# Editing a nanobody against a Bacillota alpha/beta hydrolase

The target, an alpha/beta hydrolase from Bacillota (possibly one domain of it): MKTTKFYLAKIPVIIWSVESDKVFIYVHGKMSNKESAKLFASIAQSRGYQTISFDLPEHGERKDENYRCNVFNGVFDLRQISAYALANWKTVSLYACSLGAYFSLQAYKDCINCRYGISYQKYV

The starting nanobody, numbered sequentially rather than by an antibody scheme: QVQLVESGGGLVQAGDSLRLACAASGIIFSLSAIGWFRQAPGKEREYIARIGFNGSTTYYADSVKGRYTISRDNAKNTAYLQMNSLKPEDTANYYCAAAGVTEDGGTISGFNYWGQGTQVTVSS

Predicted structure:
């Protein structure tokens, strides 16, 4: 499966799968990382979706940062990923687990009003 | 030092075509979305078109849909706006904007960075 790895404002990111106009934002749960999206991404690819995953604060590549995994930092990071996704894909959907779902619920009450007209689908 | 430089504006007659270019530096162009905005005198800035980093995802405002085509050439770090069937109402200063990843590892969020603009004037 094709992957592109980069940093978005120090957030480690993986974009999974071949090019599409549809993407899932994958938000991992506690004790996990951006690589945990691999199985989800393969299923999403079979349905014509790309997946973008990232490391939450204190997870994956970010364990040595003094940037704490709290609601303020988690929501801020998710908003940056969401803004990137909304700029680059026509359809943006969400898949979120546990801690990631908590941050997503907080982030979406503000992001729903973005001008780009994106439909969010949530799975908790 | 991100720079976005618009070119290709000018004075044309109604019904004419123009092609604007947006040359980008200081960003990772292949990971960044490019948008076009315009601002007529005394009016608010209007978001008119966007192309995602992969080139296959586009957006057009209803005011320009069917007449404008956005494209990109990642090898030249340049995006284009082809404007056909121009109307006097299209008279504005046209700005390109970026959303994505900068070369120094930062980010531009939500199309918050614009070039200087290029003037398009359409006479009847």
């Amino acid at each position: 499966m094709k992957t592109t790895k980069f940093y978005l404002a120090k957030i480690p990111v993986i974009i999974w799968s071949v090019e599409s106009d549809k993407v899932f934002i994958y938000v991992h749960g506690k004790m996990s990382n951006k690589e945990s999206a691999k199985l989800f991404a393969s299923i999403a690819q079979s349905r014509g979706y790309q997946t973008i995953s990232f490391d939450l604060p204190e997870h994956g590549e970010r364990k040595d940062e003094n940037y704490r995994c709290n609601v303020f930092n988690g929501v801020f990071d998710l908003r940056q990923i969401s803004a990137y996704a909304l700029a680059n894909w026509k359809t943006v959907s969400l898949y979120a687990c546990s801690l990631g779902a908590y941050f997503s619920l907080q982030a979406y009450k503000d992001c729903i009003n973005c001008r780009y007209g994106i439909s969010y689908q949530k799975y908790v | 030092q991100v720079q976005l430089v618009e070119s290709g504006g000018g004075l044309v007659q109604a019904g004419d075509s123009l092609r604007l270019a947006c040359a980008a530096s200081g960003i990772i162009f292949s990971l960044s979305a490019i948008g076009w905005f315009r601002q007529a005198p005394g009016k608010e800035r209007e978001y008119i078109a966007r192309i995602g980093f992969n080139g296959s995802t586009t957006y057009y405002a209803d005011s320009v849909k069917g007449r404008y085509t956005i494209s990109r050439d990642n090898a030249k770090n340049t995006a284009y706006l082809q404007m056909n069937s121009l109307k006097p109402e299209d008279t504005a200063n046209y700005y390109c904007a970026a959303a994505g990843v900068t070369e120094d590892g930062g980010t531009i969020s939500g199309f918050n960075y614009w070039g200087q603009g290029t003037q398009v004037t359409v006479s009847s």

All structures and binding outcomes here were predicted by computer, not measured.

Design 1. R50F, in the binder's CDR2, ranked far below the starting nanobody, which remained the baseline. The arginine had hydrogen-bonded to the backbone of target L86, whereas the phenylalanine variant could not be placed reliably. A phenyl ring cannot donate that bond, which may have contributed.

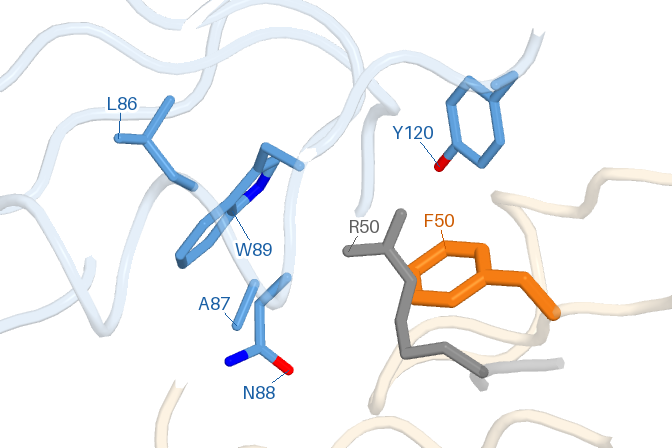
R50F beside target L86, A87 and N88, with the old side chain gray, the new one orange and target residues blue. These views use one predicted model apiece and draw its polar contacts as dashes; the text follows the consensus of the predictions, so the two can differ.

Design 2. With S56D+G110F, predicted binding was weaker. In CDR2, S56 had made no lasting contact, while G110 in CDR3 had grazed target A83 and Y116. No dependable pose emerged, and the effects of added charge and added bulk could not be separated.

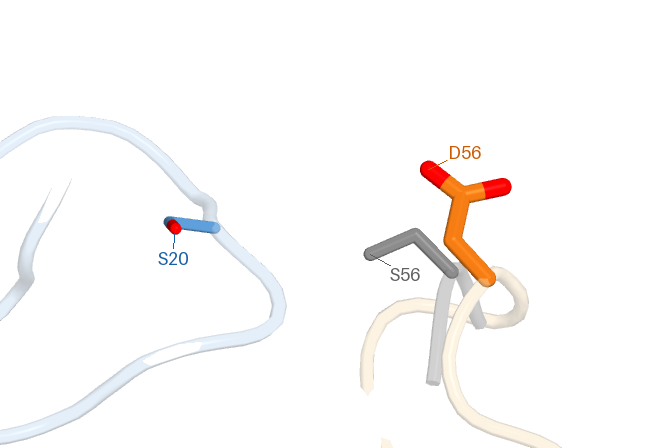
S56D near target S20.

Design 3. A33S, in CDR1, lowered predicted affinity. The alanine's methyl group had rested against target A87, and with serine the binding geometry became uncertain. A hydroxyl is costly to bury without a partner, so this spot may prefer a nonpolar group.

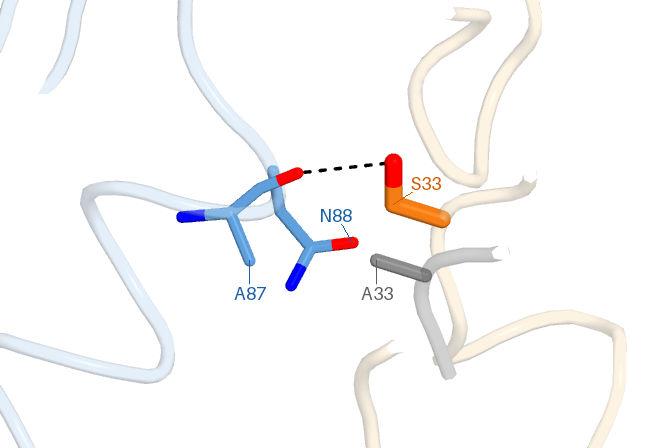
A33S beside target A87 and N88.

Design 4. F53M+Y59W, both in CDR2, improved the modelled interface and became the baseline. Like the phenylalanine, M53 lay against target I15, N88 and W89 and made a backbone hydrogen bond to N88. Neither residue at position 59 engaged the target steadily. Binder T57 traded target D21 for K90, while binder T107 and F111 lost their packing on A9 and A87, respectively. Flexible methionine may have fitted better than a rigid ring, but the contacts did not clearly explain the gain, and neither edit was tested alone.

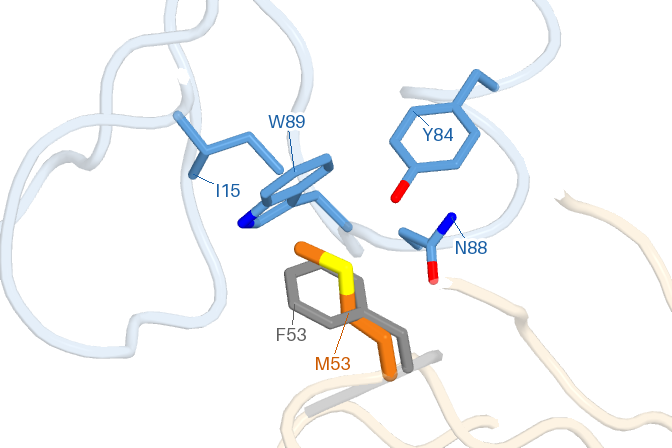
F53M among target I15, Y84, N88 and W89.

Design 5. G105T, in CDR3, was predicted to destabilize the complex severely. The glycine had shared a backbone-to-backbone hydrogen bond with target A9, and the variant had no trustworthy pose. Glycine allows backbone angles that branched threonine resists, so the loop may have needed that freedom to reach A9.

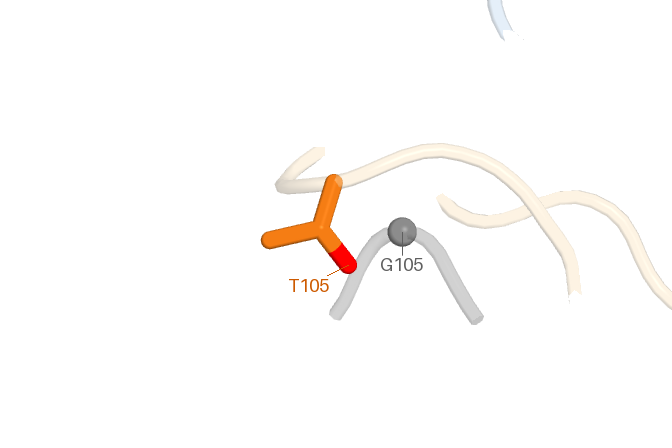
G105T, with no target residue near enough to draw.

Design 6. Predicted affinity fell sharply with G100L+S109L. These small CDR3 residues had only brushed target Y84 and A83, respectively, and the variant could not be positioned with confidence. The leucines may have crowded the target helix, although either could have been responsible.

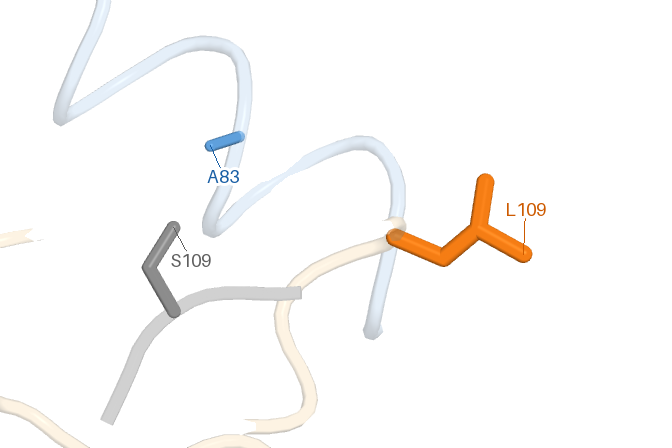
S109L near target A83, with the variant laid onto the baseline's pose.

Design 7. A99F+S109D, also in CDR3, strengthened predicted binding, and both edits were carried forward. Where A99 had scarcely reached target A87, F99 packed against A83, Y84 and A87. Position 109 merely exchanged a glancing contact with target A83 for one with Q80, and binder T57 added packing on N88. The short alanines on this helix face plausibly left room for a ring to cover nonpolar surface, but the result belongs to the pair.

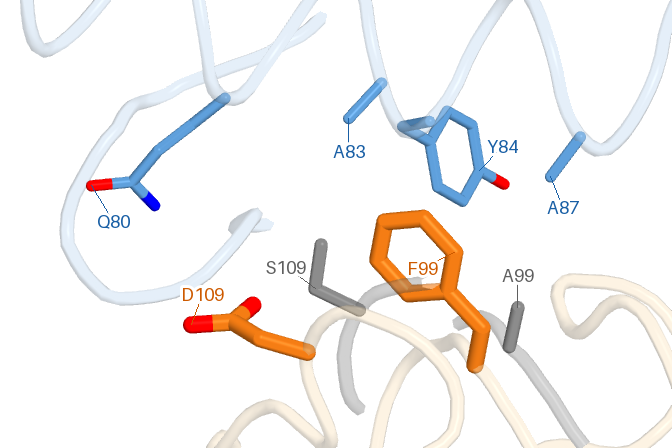
A99F+S109D beside target Q80, A83, Y84 and A87.

Design 8. N54I+T107L made the modelled interface deteriorate badly, and the pose moved. In CDR2, I54 still lay against target E19. In CDR3, T107 had packed on target L8 and A9 and hydrogen-bonded to the A9 backbone, but leucine kept only the L8 contact. Both edits removed polar groups, which may have helped to align the loops.

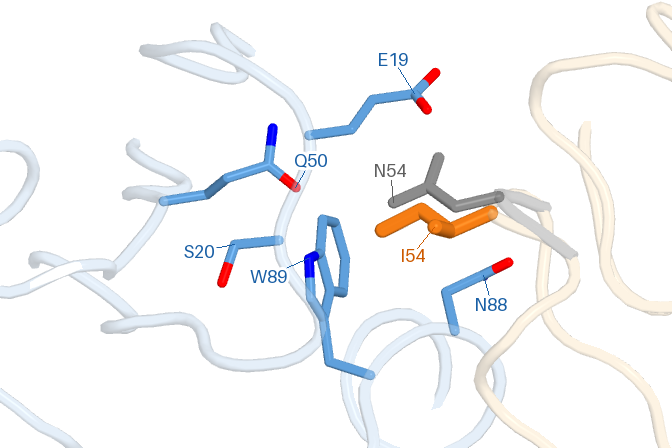
N54I near target E19, S20 and Q50, with the old binder laid onto the new pose.

Design 9. S56G+I108D left predicted binding essentially unchanged, and the baseline was kept. Binder position 56 skimmed target D21 before and after, and position 108 had no persistent contact in either form. Such peripheral placement probably explained the tolerance.

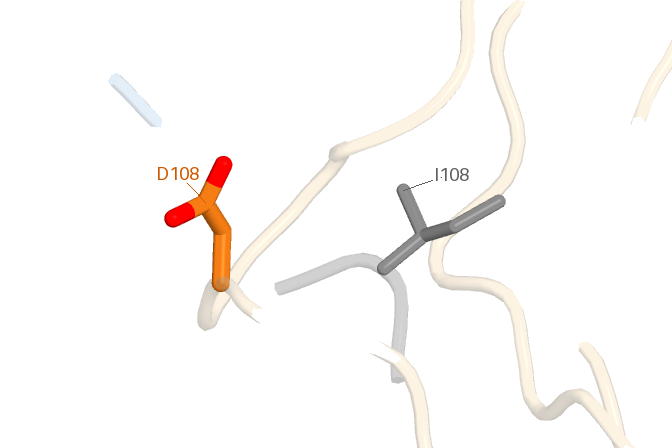
I108D, with the old binder laid onto the new pose and no target residue near enough to draw.

Design 10. A33Y ranked far lower than the baseline. The tyrosine kept the contact with target A87 and added Y84, but binder R50 lost its packing on A87, and M53 lost target I15. Binder T57 swapped packing on K90 for a hydrogen bond to its backbone. The large ring seemed to gain its own contact at its neighbours' expense.

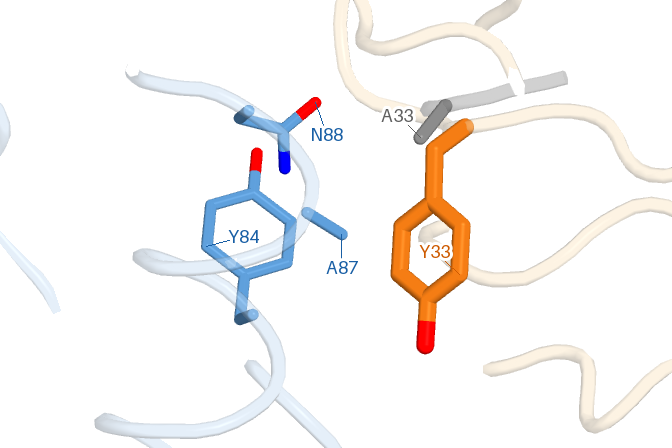
A33Y beside target Y84, A87 and N88.

Design 11. With A33S+V101F, predicted binding was much weaker. Binder A33 had sat against target A87, and V101 in CDR3 against target F6, but the variant gave no reliable arrangement. A33S had already been unfavorable on an earlier baseline, so the phenylalanine could not take all the blame.

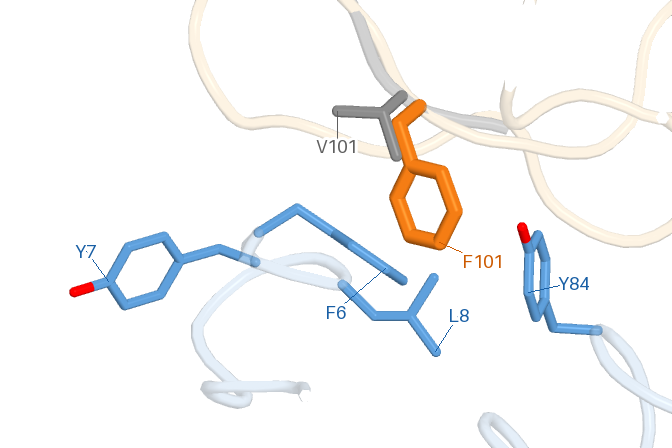
V101F near target F6, Y7, L8 and Y84.

Design 12. V101M was predicted to destabilize the complex. Methionine retained valine's packing on target F6 and also reached L8 and Y84, so the contacts did not explain the decline. One possibility is that compact, branched valine held the loop in shape better than a long, flexible chain.

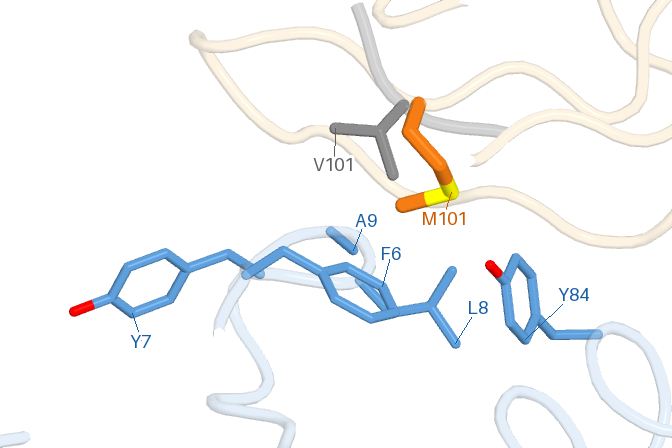
V101M among target F6, L8 and Y84.

Design 13. V101Y caused a large fall in predicted affinity. The binder shifted, and the tyrosine lay against target A9, F76 and Q80 instead of F6. Together with the other edits at position 101, this suggested that the site beside F6 suited larger side chains poorly.

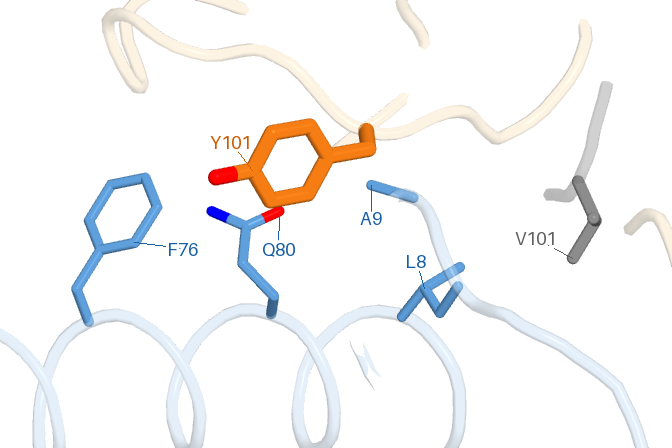
V101Y near target A9, F76 and Q80, with the old binder laid onto the new pose.

Design 14. R50Y+D109E ranked lower. Binder R50 had packed against target A87, whereas the tyrosine met K122. Glutamate at 109 kept the negative charge and only lightly touched target Q80 and A83. An aromatic residue at position 50 again accompanied a decline, though here its share was not isolated.

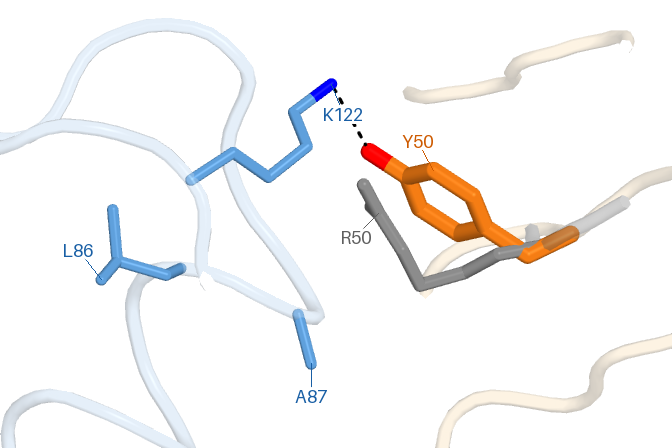
R50Y with target L86, A87 and K122.

Design 15. The modelled interface deteriorated greatly with A33W. Alanine had fitted against target A87, but no credible placement was found with tryptophan. Alongside the serine and tyrosine results, this implied that position 33 needed to be both small and nonpolar.

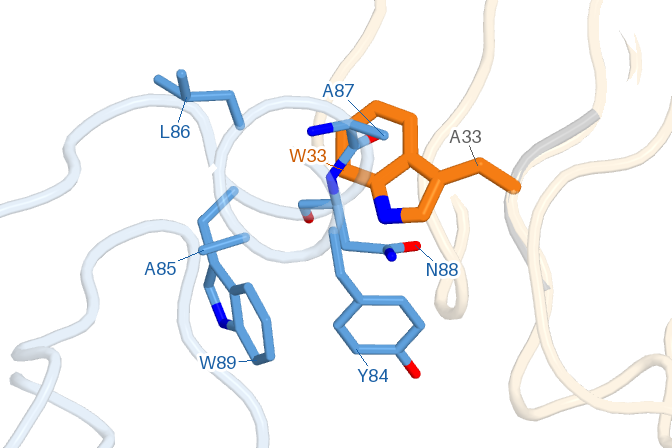
A33W near target Y84, A87 and N88, with the variant laid onto the baseline's pose.

Design 16. F99L+G100Y weakened predicted binding drastically. Leucine only grazed target A83, Y84 and A87, which the phenylalanine had covered, and position 100 went from brushing target Y84 to brushing Y7. The pose changed, and binder V101 came away from F6. Thinner packing at 99, extra bulk at 100 or both could have been the cause.

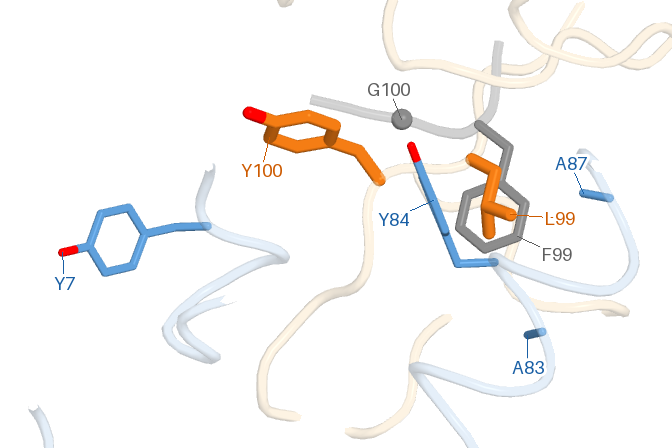
F99L+G100Y with target Y7, A83, Y84 and A87.

Design 17. T57S, in CDR2, raised predicted affinity and joined the baseline. Threonine had packed against target N88, W89 and K90. Serine kept the W89 contact and hydrogen-bonded to target D21 and the N88 backbone, while binder N54 gained a hydrogen bond to Q50. Removing the methyl group probably let the hydroxyl turn toward these polar partners.

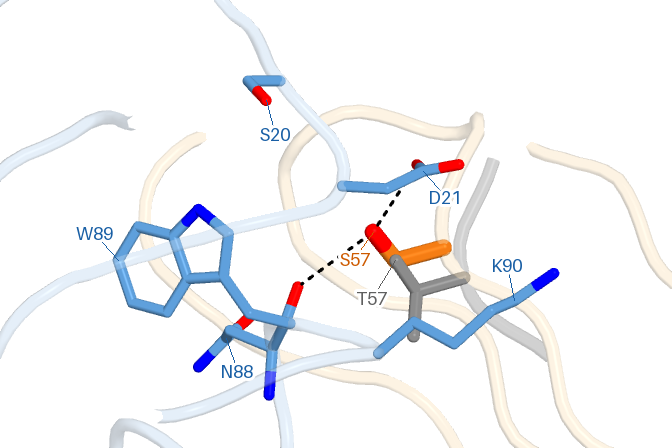
T57S among target D21, N88, W89 and K90.

Design 18. G110V+F111Y, in CDR3, ranked below the baseline. Neither original residue had held a steady contact; the valine just reached target A83, and the tyrosine stayed unengaged. Over in CDR2, S56 and S57 both lost their hydrogen bonds to target D21, suggesting an indirect cost across the interface.

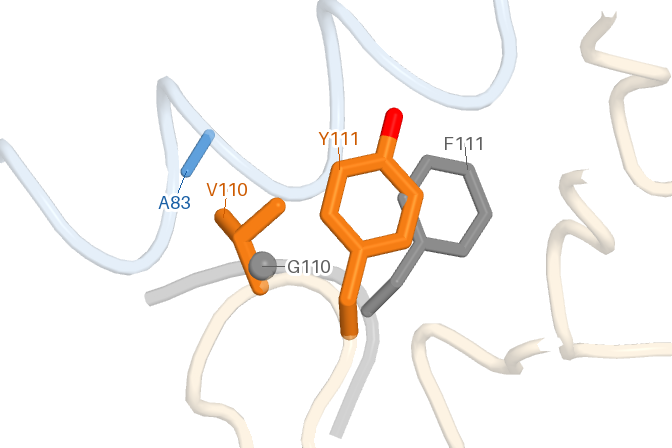
G110V+F111Y near target A83.

The best design overall was design 17, which carried F53M+T57S+Y59W+A99F+S109D, ranked far above the start and had a confidently modelled interface.

Its sequence: QVQLVESGGGLVQAGDSLRLACAASGIIFSLSAIGWFRQAPGKEREYIARIGMNGSSTWYADSVKGRYTISRDNAKNTAYLQMNSLKPEDTANYYCAAFGVTEDGGTIDGFNYWGQGTQVTVSS

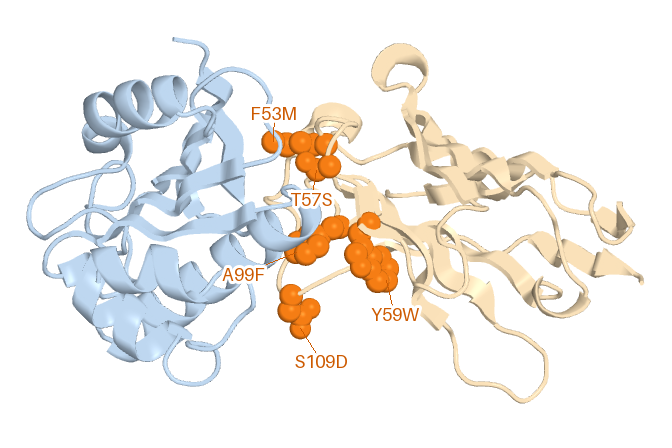
The whole final complex, with the target pale blue, the binder pale orange and side chains that differ from the start as orange spheres.

The predictions favored a binder that covers the target's helix from A83 to N88 and the nearby strand residues with well-sized nonpolar side chains. On the binder, that meant alanine at 33 against A87, valine at 101 against F6 and Y84, and the unedited L31 against F6. Phenylalanine at 99 spanned target A83, Y84 and A87, and methionine at 53 met I15, N88 and W89, although each arrived with a second edit.

Around this core, the predictions favored hydrogen bonding. Binder R50 bonded to the backbone of target A87, N54 to Q50 and the S20 backbone, and the serines at 56 and 57 to D21, while glycine at 105 paired its backbone with that of A9. They argued against polarity or bulk at 33, aromatics at 50, larger residues at 101 and threonine at 105. Less certainly, since the edits came in pairs, they also disfavored enlarging G100 or G110 and making N54 and T107 hydrophobic. Reaching more of the target was not enough for a higher rank, and most larger side chains did worse than the small ones they replaced.